A minibinder against a PIN domain-containing protein from Eubacteriales

The binder covers a surface of strands, a glycine loop and neighbouring helices on its target, a PIN domain-containing protein from Eubacteriales. It is a helical minibinder of 63 residues. All structures and binding outcomes here are computed predictions, not laboratory measurements.

Target sequence: MIKRTYLLDTNIVIKIWREYPTLLDDIEKSEEMDFKIHQDIAGELSRKEFKEIGGVPILSNRFIKLLNHIINNDNSKSTEINTYSDFIKHTSNSNMYLVNGNKISVNDFSLIRICKEHKDYILVTDDKKMINSAKHVLDSYRVLNFREFIEDLL

Starting binder: HRLLTKKERQRAARAIRKEIDHARNDWGFNDWQIRLAFKYSLAYAPEWKRQQLQDIFLKILNQ

The two are predicted to dock like this:
Amino acid sequence: MIKRTYLLDTNIVIKIWREYPTLLDDIEKSEEMDFKIHQDIAGELSRKEFKEIGGVPILSNRFIKLLNHIINNDNSKSTEINTYSDFIKHTSNSNMYLVNGNKISVNDFSLIRICKEHKDYILVTDDKKMINSAKHVLDSYRVLNFREFIEDLL
Amino acid sequence: HRLLTKKERQRAARAIRKEIDHARNDWGFNDWQIRLAFKYSLAYAPEWKRQQLQDIFLKILNQ
């Protein structure tokens, strides 16, 4: 059974931990929903989630719970960006993409690409540039901000 | 090529034992989950001590 899957950015995970600390556990138990974290997002989170105790780096329990939800974008071999050449351009001067006039990083574009490749994925972000760029490529209902994400869970 | 001193090894062992006990007793993690967490944790240790910390971890885990 394919579950409705939320792809979360860093700030969304932090907001969830702060405002709804049991929510990710609840999603994990659901038969209808799941969540995923891109490996680069997990890397950003881990920098804030470890402490050194007795010379040993110890990761927080809330971060450790994410480990089974980490994904990467490596084997996306066949999705060609050139089908979007009028709207999506990779600039030669930087690792940035232009999506309908919005400049976004290669890493942020990878999240949009993952959602394009997995029709059950919903991107969750509060970044307005990211939202605008993603809605050009994805159906609008597949891009949620934090408030819309919480409402979608009800 | 640096080695942990006896005092450093003792401090690391206490930290690791406490975290294994906490993971088992308070969160109900099994040994597979504890091994996975430690694998990710080691990425934040300087390379020179990673094998030494892993050796300490495995000794404690298998007790």

Each variant makes one change to the running best, initially the starting binder, and is compared with it. Only a change that improves the prediction is carried forward.

Lys49→Leu replaces a binder loop residue that hydrogen-bonds to the backbone of target Gly55. Assuming the binder acquires this change, the complex is predicted to be far less stable. The model can no longer place the binder with confidence. A leucine side chain cannot donate a hydrogen bond, which suggests that this polar link helps anchor the loop.

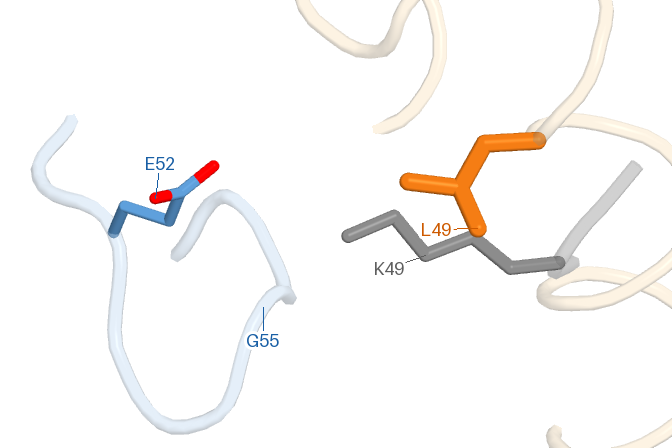
Lys49→Leu near target Glu52 and Gly55, with the old side chain gray, the new one orange and target residues blue. Here and below, any dashes link polar atoms that lie close in one sampled model; the text goes by what most predictions agree on, which may be fewer bonds.

Tyr40→Phe removes the hydroxyl from a ring in binder helix 2 that rests on target Leu67. Carrying it, the modelled complex appears about as stable as the running best. The new ring lies against target Phe63, and binder Ser41 loses touch with target Leu59. The hydroxyl seems dispensable here.

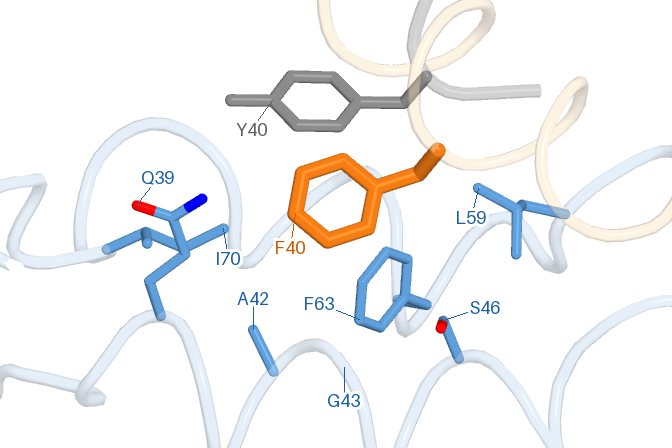
Tyr40→Phe among target residues including Leu59, Phe63 and Ile70.

Arg11→Asn shortens a side chain in binder helix 1 that lies against target Gly54. The binder is now predicted to bind much as before. Asparagine meets the same glycine, so the contact probably needs neither arginine's length nor its charge.

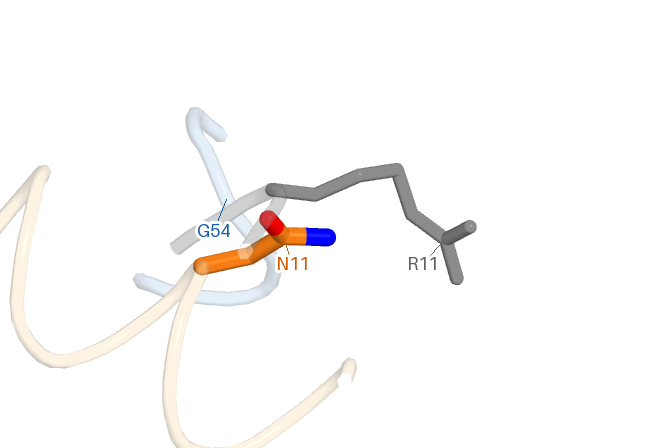
Arg11→Asn beside target Gly54.

Ala45→Trp enlarges a binder loop residue that sits against target Pro57. With this change, the complex is expected to be far less stable. No reliable binding arrangement emerges, so there are no new contacts to read. The likely cause is that a bulky indole cannot fit where a methyl group sat.

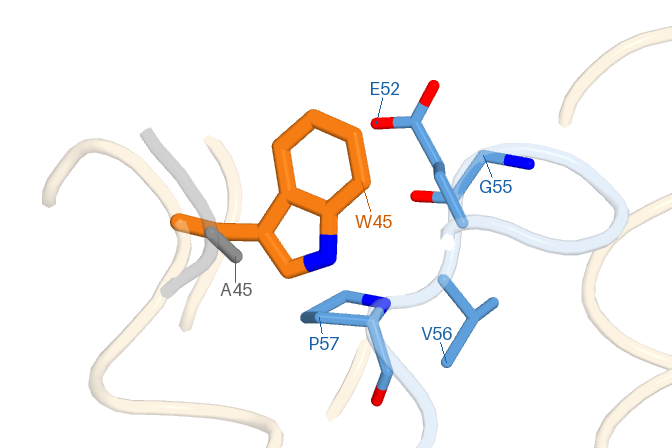
Ala45→Trp, with the variant laid onto the earlier pose, near target Glu52, Gly55, Val56 and Pro57.

Ile16→Val trims a residue of binder helix 1 that touches target Val56. The computed complex appears about as stable as the running best. Valine keeps the contact, suggesting that either branched hydrophobic side chain reaches far enough.

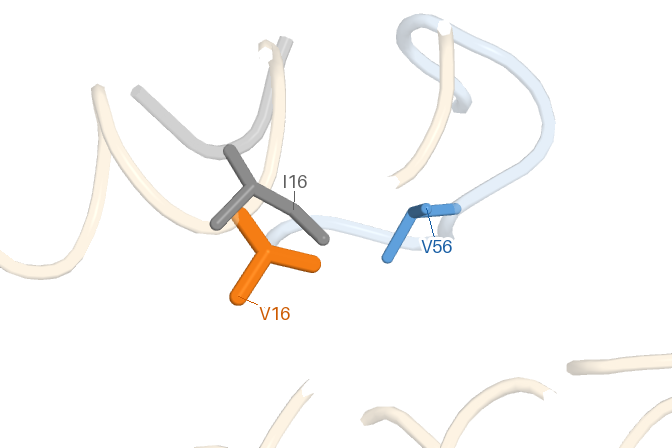
Ile16→Val beside target Val56.

Ala23→Leu lengthens a residue of binder helix 1 that has no consistent contact with the target. The binder is now predicted to bind more readily, and this variant becomes the running best. Leu23 reaches target Ile64, as does binder Trp27. Binder Tyr40 gains contact with target Leu59 and binder Ser41 with target Pro57, although the backbone hydrogen bond between binder Ala12 and target Gly54 is lost. Leucine probably fills a hydrophobic gap that alanine leaves open.

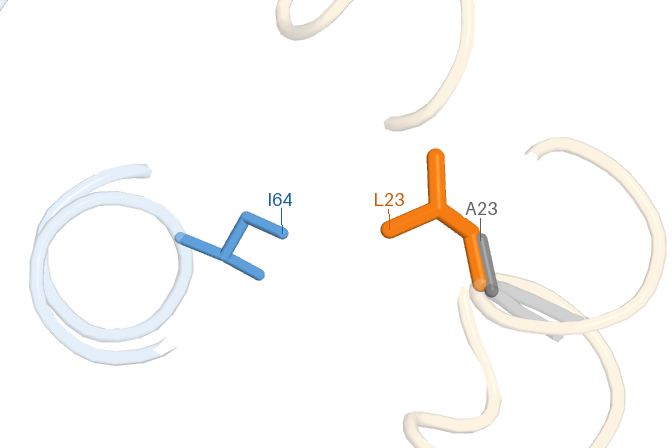
Ala23→Leu beside target Ile64, with the old binder laid onto the new pose.

Leu36→Ile moves the branch point of a side chain in binder helix 2 that rests on target Leu67. If the binder takes this change, the complex is predicted to be about as stable as before. Isoleucine makes no lasting contact with the target, so leucine's contact seems to contribute little by itself.

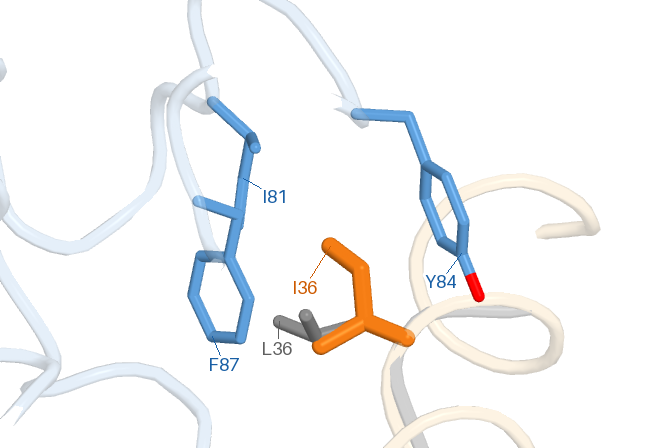
Leu36→Ile with target Ile81, Tyr84 and Phe87, the old binder laid onto the new pose.

Ser41→Val alters a residue of binder helix 2 that hydrogen-bonds to the backbone of target Pro57 and touches both that proline and target Leu59. Carrying it, the modelled complex appears less stable than the running best. Valine touches the same residues without the hydrogen bond. Binder Ala12 regains its bond to target Gly54, while binder Leu36 leaves target Leu67. The likely cost is a target backbone carbonyl deprived of its partner.

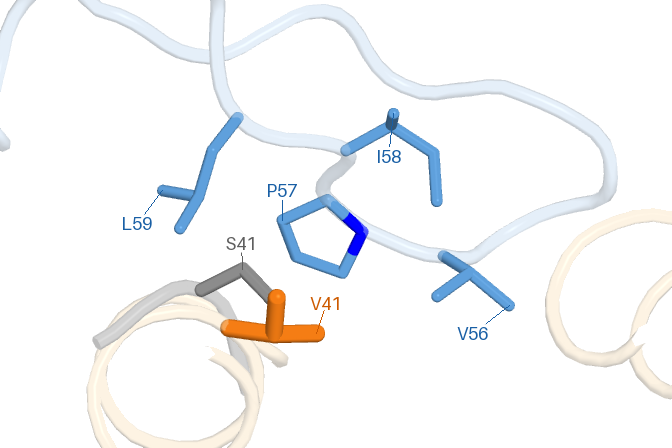
Ser41→Val against target Val56, Pro57, Ile58 and Leu59.

Ala37→Val adds bulk where binder helix 2 only grazes target Leu59 and Leu67. The binder is now expected to bind less readily. Valine makes firmer contact with target Leu67, but binder Tyr40 loses contact with target Gly43. The branched side chain may nudge the helix out of position, and valine also favors helices less than alanine does.

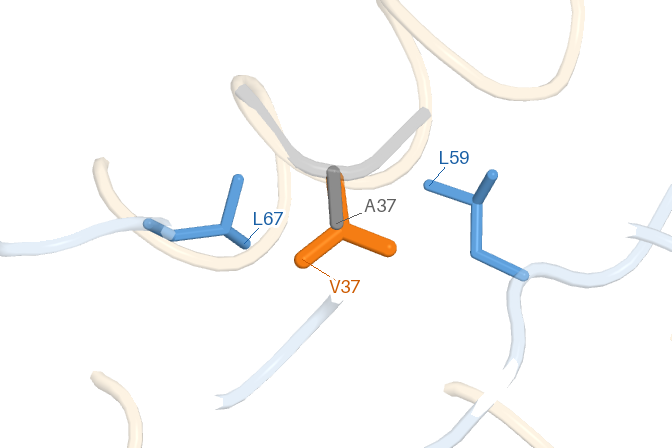
Ala37→Val near target Leu59 and Leu67.

Ala15→Gly removes a methyl group in binder helix 1 that touches target Ile53. Assuming this change, the predicted complex is less stable. Glycine holds no steady contact, though binder Arg11 settles against target Gly54. Both the lost packing and glycine's tendency to loosen a helix could contribute.

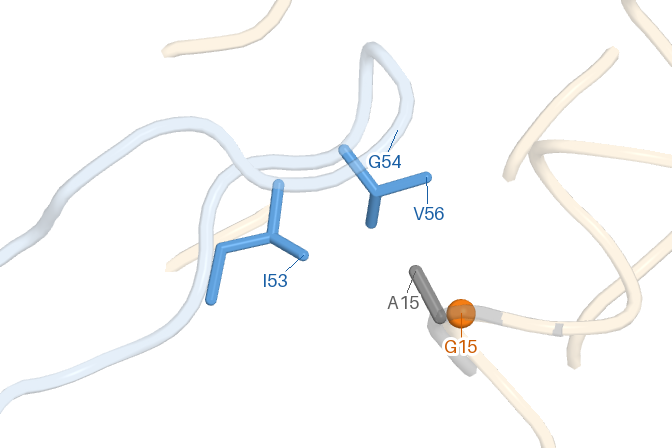
Ala15→Gly near target Ile53, Gly54 and Val56.

Trp27→Phe puts a smaller ring where binder helix 1 meets target Asn61, Ile64 and Lys65. Carrying it, the modelled complex appears more stable than the running best, and the change is kept. Phenylalanine stays on target Asn61 and Ile64 and gives up Lys65. The smaller ring may fit more comfortably near binder Leu23, but the contacts alone do not explain the gain.

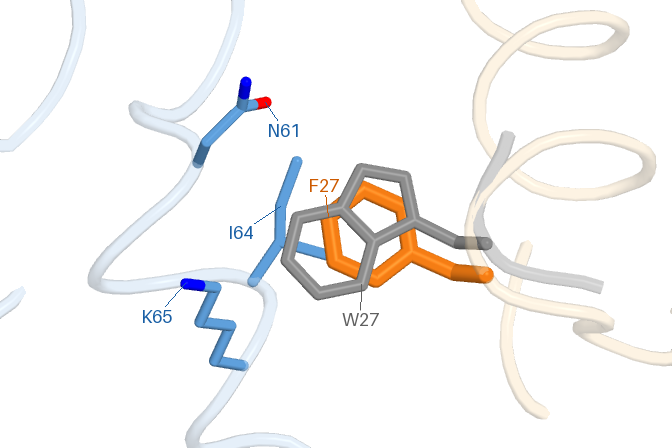
Trp27→Phe beside target Asn61, Ile64 and Lys65.

Glu19→Leu removes the charge from a residue of binder helix 1 that lies against target Ile58. The binder is now predicted to bind less readily. Leucine keeps that contact, but binder Ser41 no longer packs against target Pro57 and Leu59, and binder Leu53 parts from target Val56. Although leucine looks a natural partner for isoleucine, its shape may disturb how the binder sits along the strand.

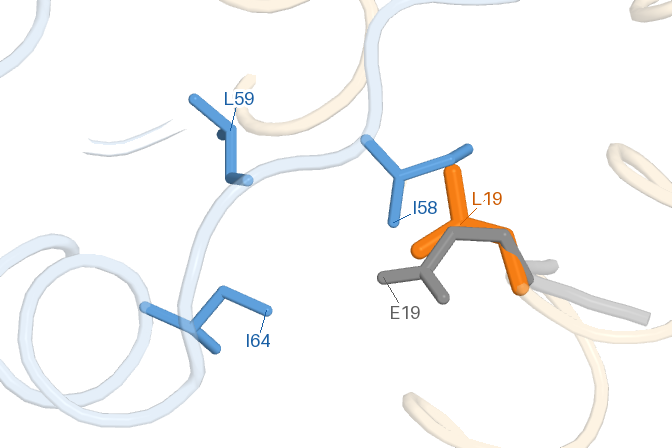
Glu19→Leu near target Ile58, Leu59 and Ile64.

Ser41→Phe puts a ring in place of the binder serine that bonds to the backbone of target Pro57 and touches target Pro57 and Leu59. With this change, the complex is expected to be less stable. The ring reaches target Ile58, Leu59 and Ile64, and binder Ala43 meets target Tyr84, but the hydrogen bond is gone and binder Leu36 leaves target Leu67. As with valine, hydrophobic contact apparently cannot make up for the hydroxyl.

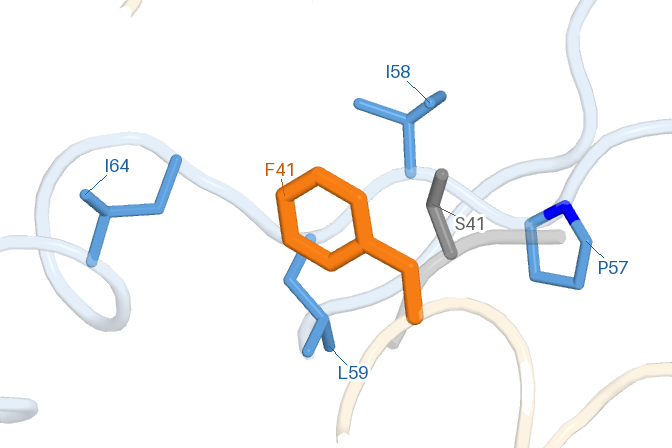
Ser41→Phe among target Pro57, Ile58, Leu59 and Ile64.

Leu42→Glu introduces a charge where binder helix 2 just brushes target Val56 and Pro57. The computed complex appears about as stable as the running best. Glutamate has no regular partner on the target, so this position is probably peripheral to binding.

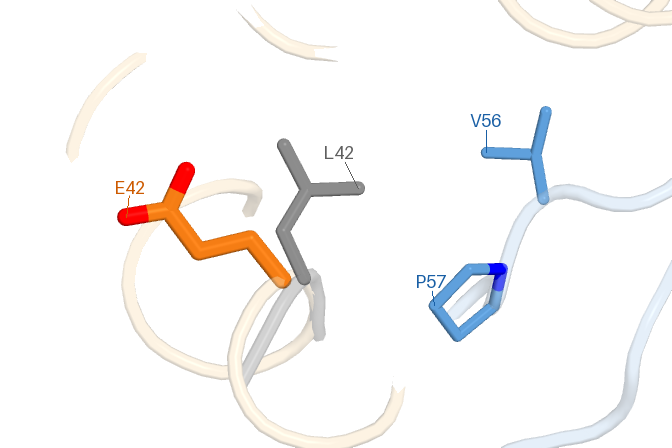
Leu42→Glu near target Val56 and Pro57.

Phe27→Ser removes the binder ring that covers target Asn61 and Ile64. The binder is now predicted to bind less readily. Serine scarcely reaches target Ile64. Taken with the tryptophan comparison, this suggests a site that needs hydrophobic bulk but is best filled by a ring of moderate size.

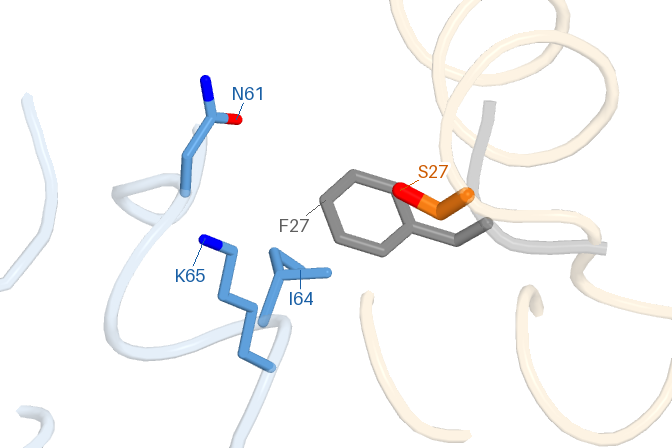
Phe27→Ser near target Asn61, Ile64 and Lys65.

Tyr40→Ala cuts back a binder side chain that, in the running best, spans target Ala42, Gly43, Leu59, Phe63, Leu67 and Ile70. If the binder acquires it, the complex is predicted to be less stable. Alanine only grazes target Leu59. Binder Phe29 and Leu36 both lose target Leu67, and binder Tyr44 loses its hydrogen bond to the backbone of target Arg47. Since phenylalanine is tolerated in the starting binder, the ring is probably what matters.

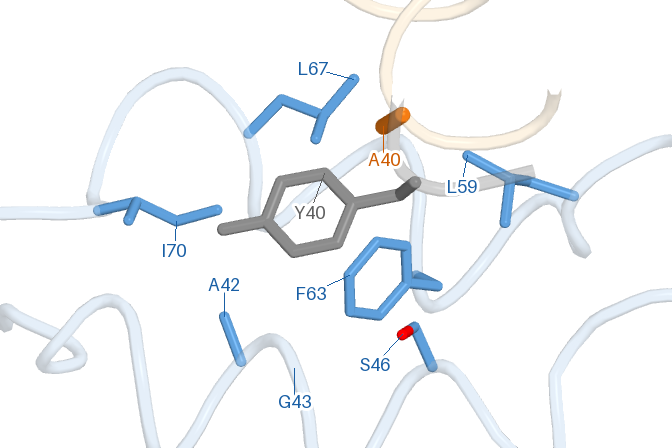
Tyr40→Ala among target residues including Leu59, Phe63, Leu67 and Ile70.

Tyr44→Asn replaces a residue of binder helix 2 that hydrogen-bonds to target Ser46 and to the backbone of target Gly43 and Arg47, while lying against target Ser46, Arg47, Phe50 and Pro57. Carrying it, the modelled complex appears more stable than the running best, and the change is carried forward. Asparagine bonds to the backbone of target Ser46 and still touches target Phe50 and Pro57, while binder Ser41 stops packing against that proline. A compact amide may fit with less strain, though the reduced contact offers no clear explanation.

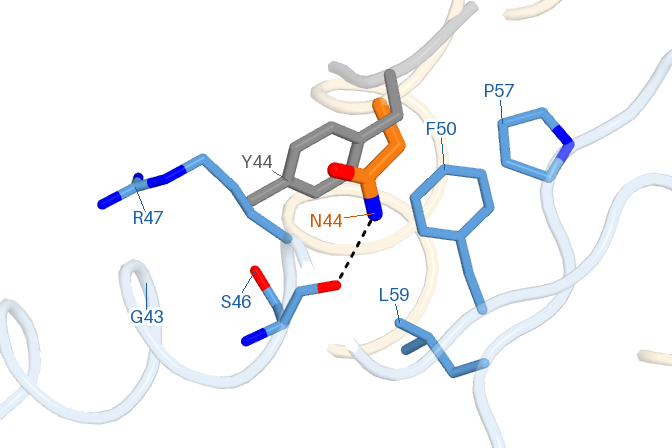
Tyr44→Asn among target residues including Ser46, Arg47, Phe50 and Pro57.

Leu53→Val shortens a residue of binder helix 3 that touches target Val56. The binder is expected to bind about as before. Valine keeps the contact, so a smaller hydrophobic side chain seems sufficient.

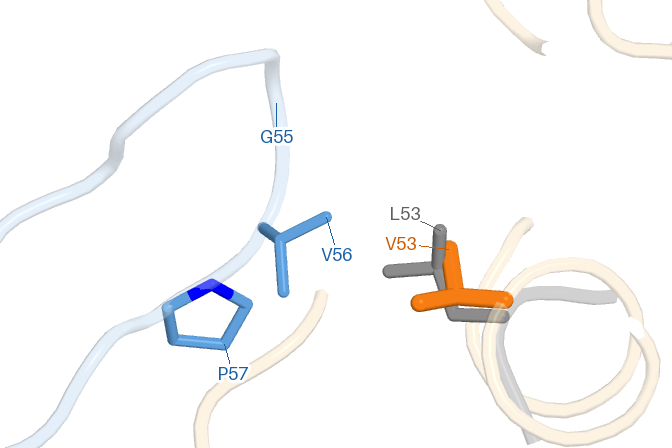
Leu53→Val near target Gly55, Val56 and Pro57.

The best design overall carries Ala23→Leu, Trp27→Phe and Tyr44→Asn. It is predicted to bind far better than the starting binder, and its interface is modelled with confidence.

Final binder: HRLLTKKERQRAARAIRKEIDHLRNDFGFNDWQIRLAFKYSLANAPEWKRQQLQDIFLKILNQ

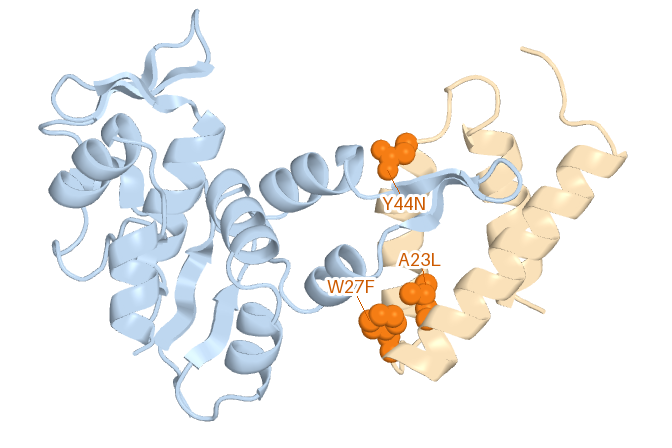
The whole final complex, with the target pale blue, the binder pale orange and side chains that differ from the start as orange spheres.

On the target's helical surface, the predictions favor hydrophobic side chains of well-matched size. Binder Leu23 and Phe27 cover target Ile64, where alanine at 23 and either serine or tryptophan at 27 do less well. Binder position 40 wants an aromatic ring, which in the final design lies among target Leu59, Phe63, Leu67 and Ile70.

The predictions also favor polar side chains that bond to the target's backbone: binder Ser41 to target Pro57, binder Asn44 to target Ser46, and binder Lys49 to target Gly55. In the final design that lysine also forms a salt bridge with target Glu52. Alanine suits the close approaches at binder positions 15, 37 and 45, and glutamate is preferred to leucine at 19. Binder positions 11, 16, 36, 42 and 53 tolerate the alternatives tried.

The changes most to avoid in the binder, as predicted, are leucine at 49 and tryptophan at 45. The predictions also disfavor hydrophobic replacements for Ser41, glycine at 15, valine at 37 and the loss of the ring at 27 or 40.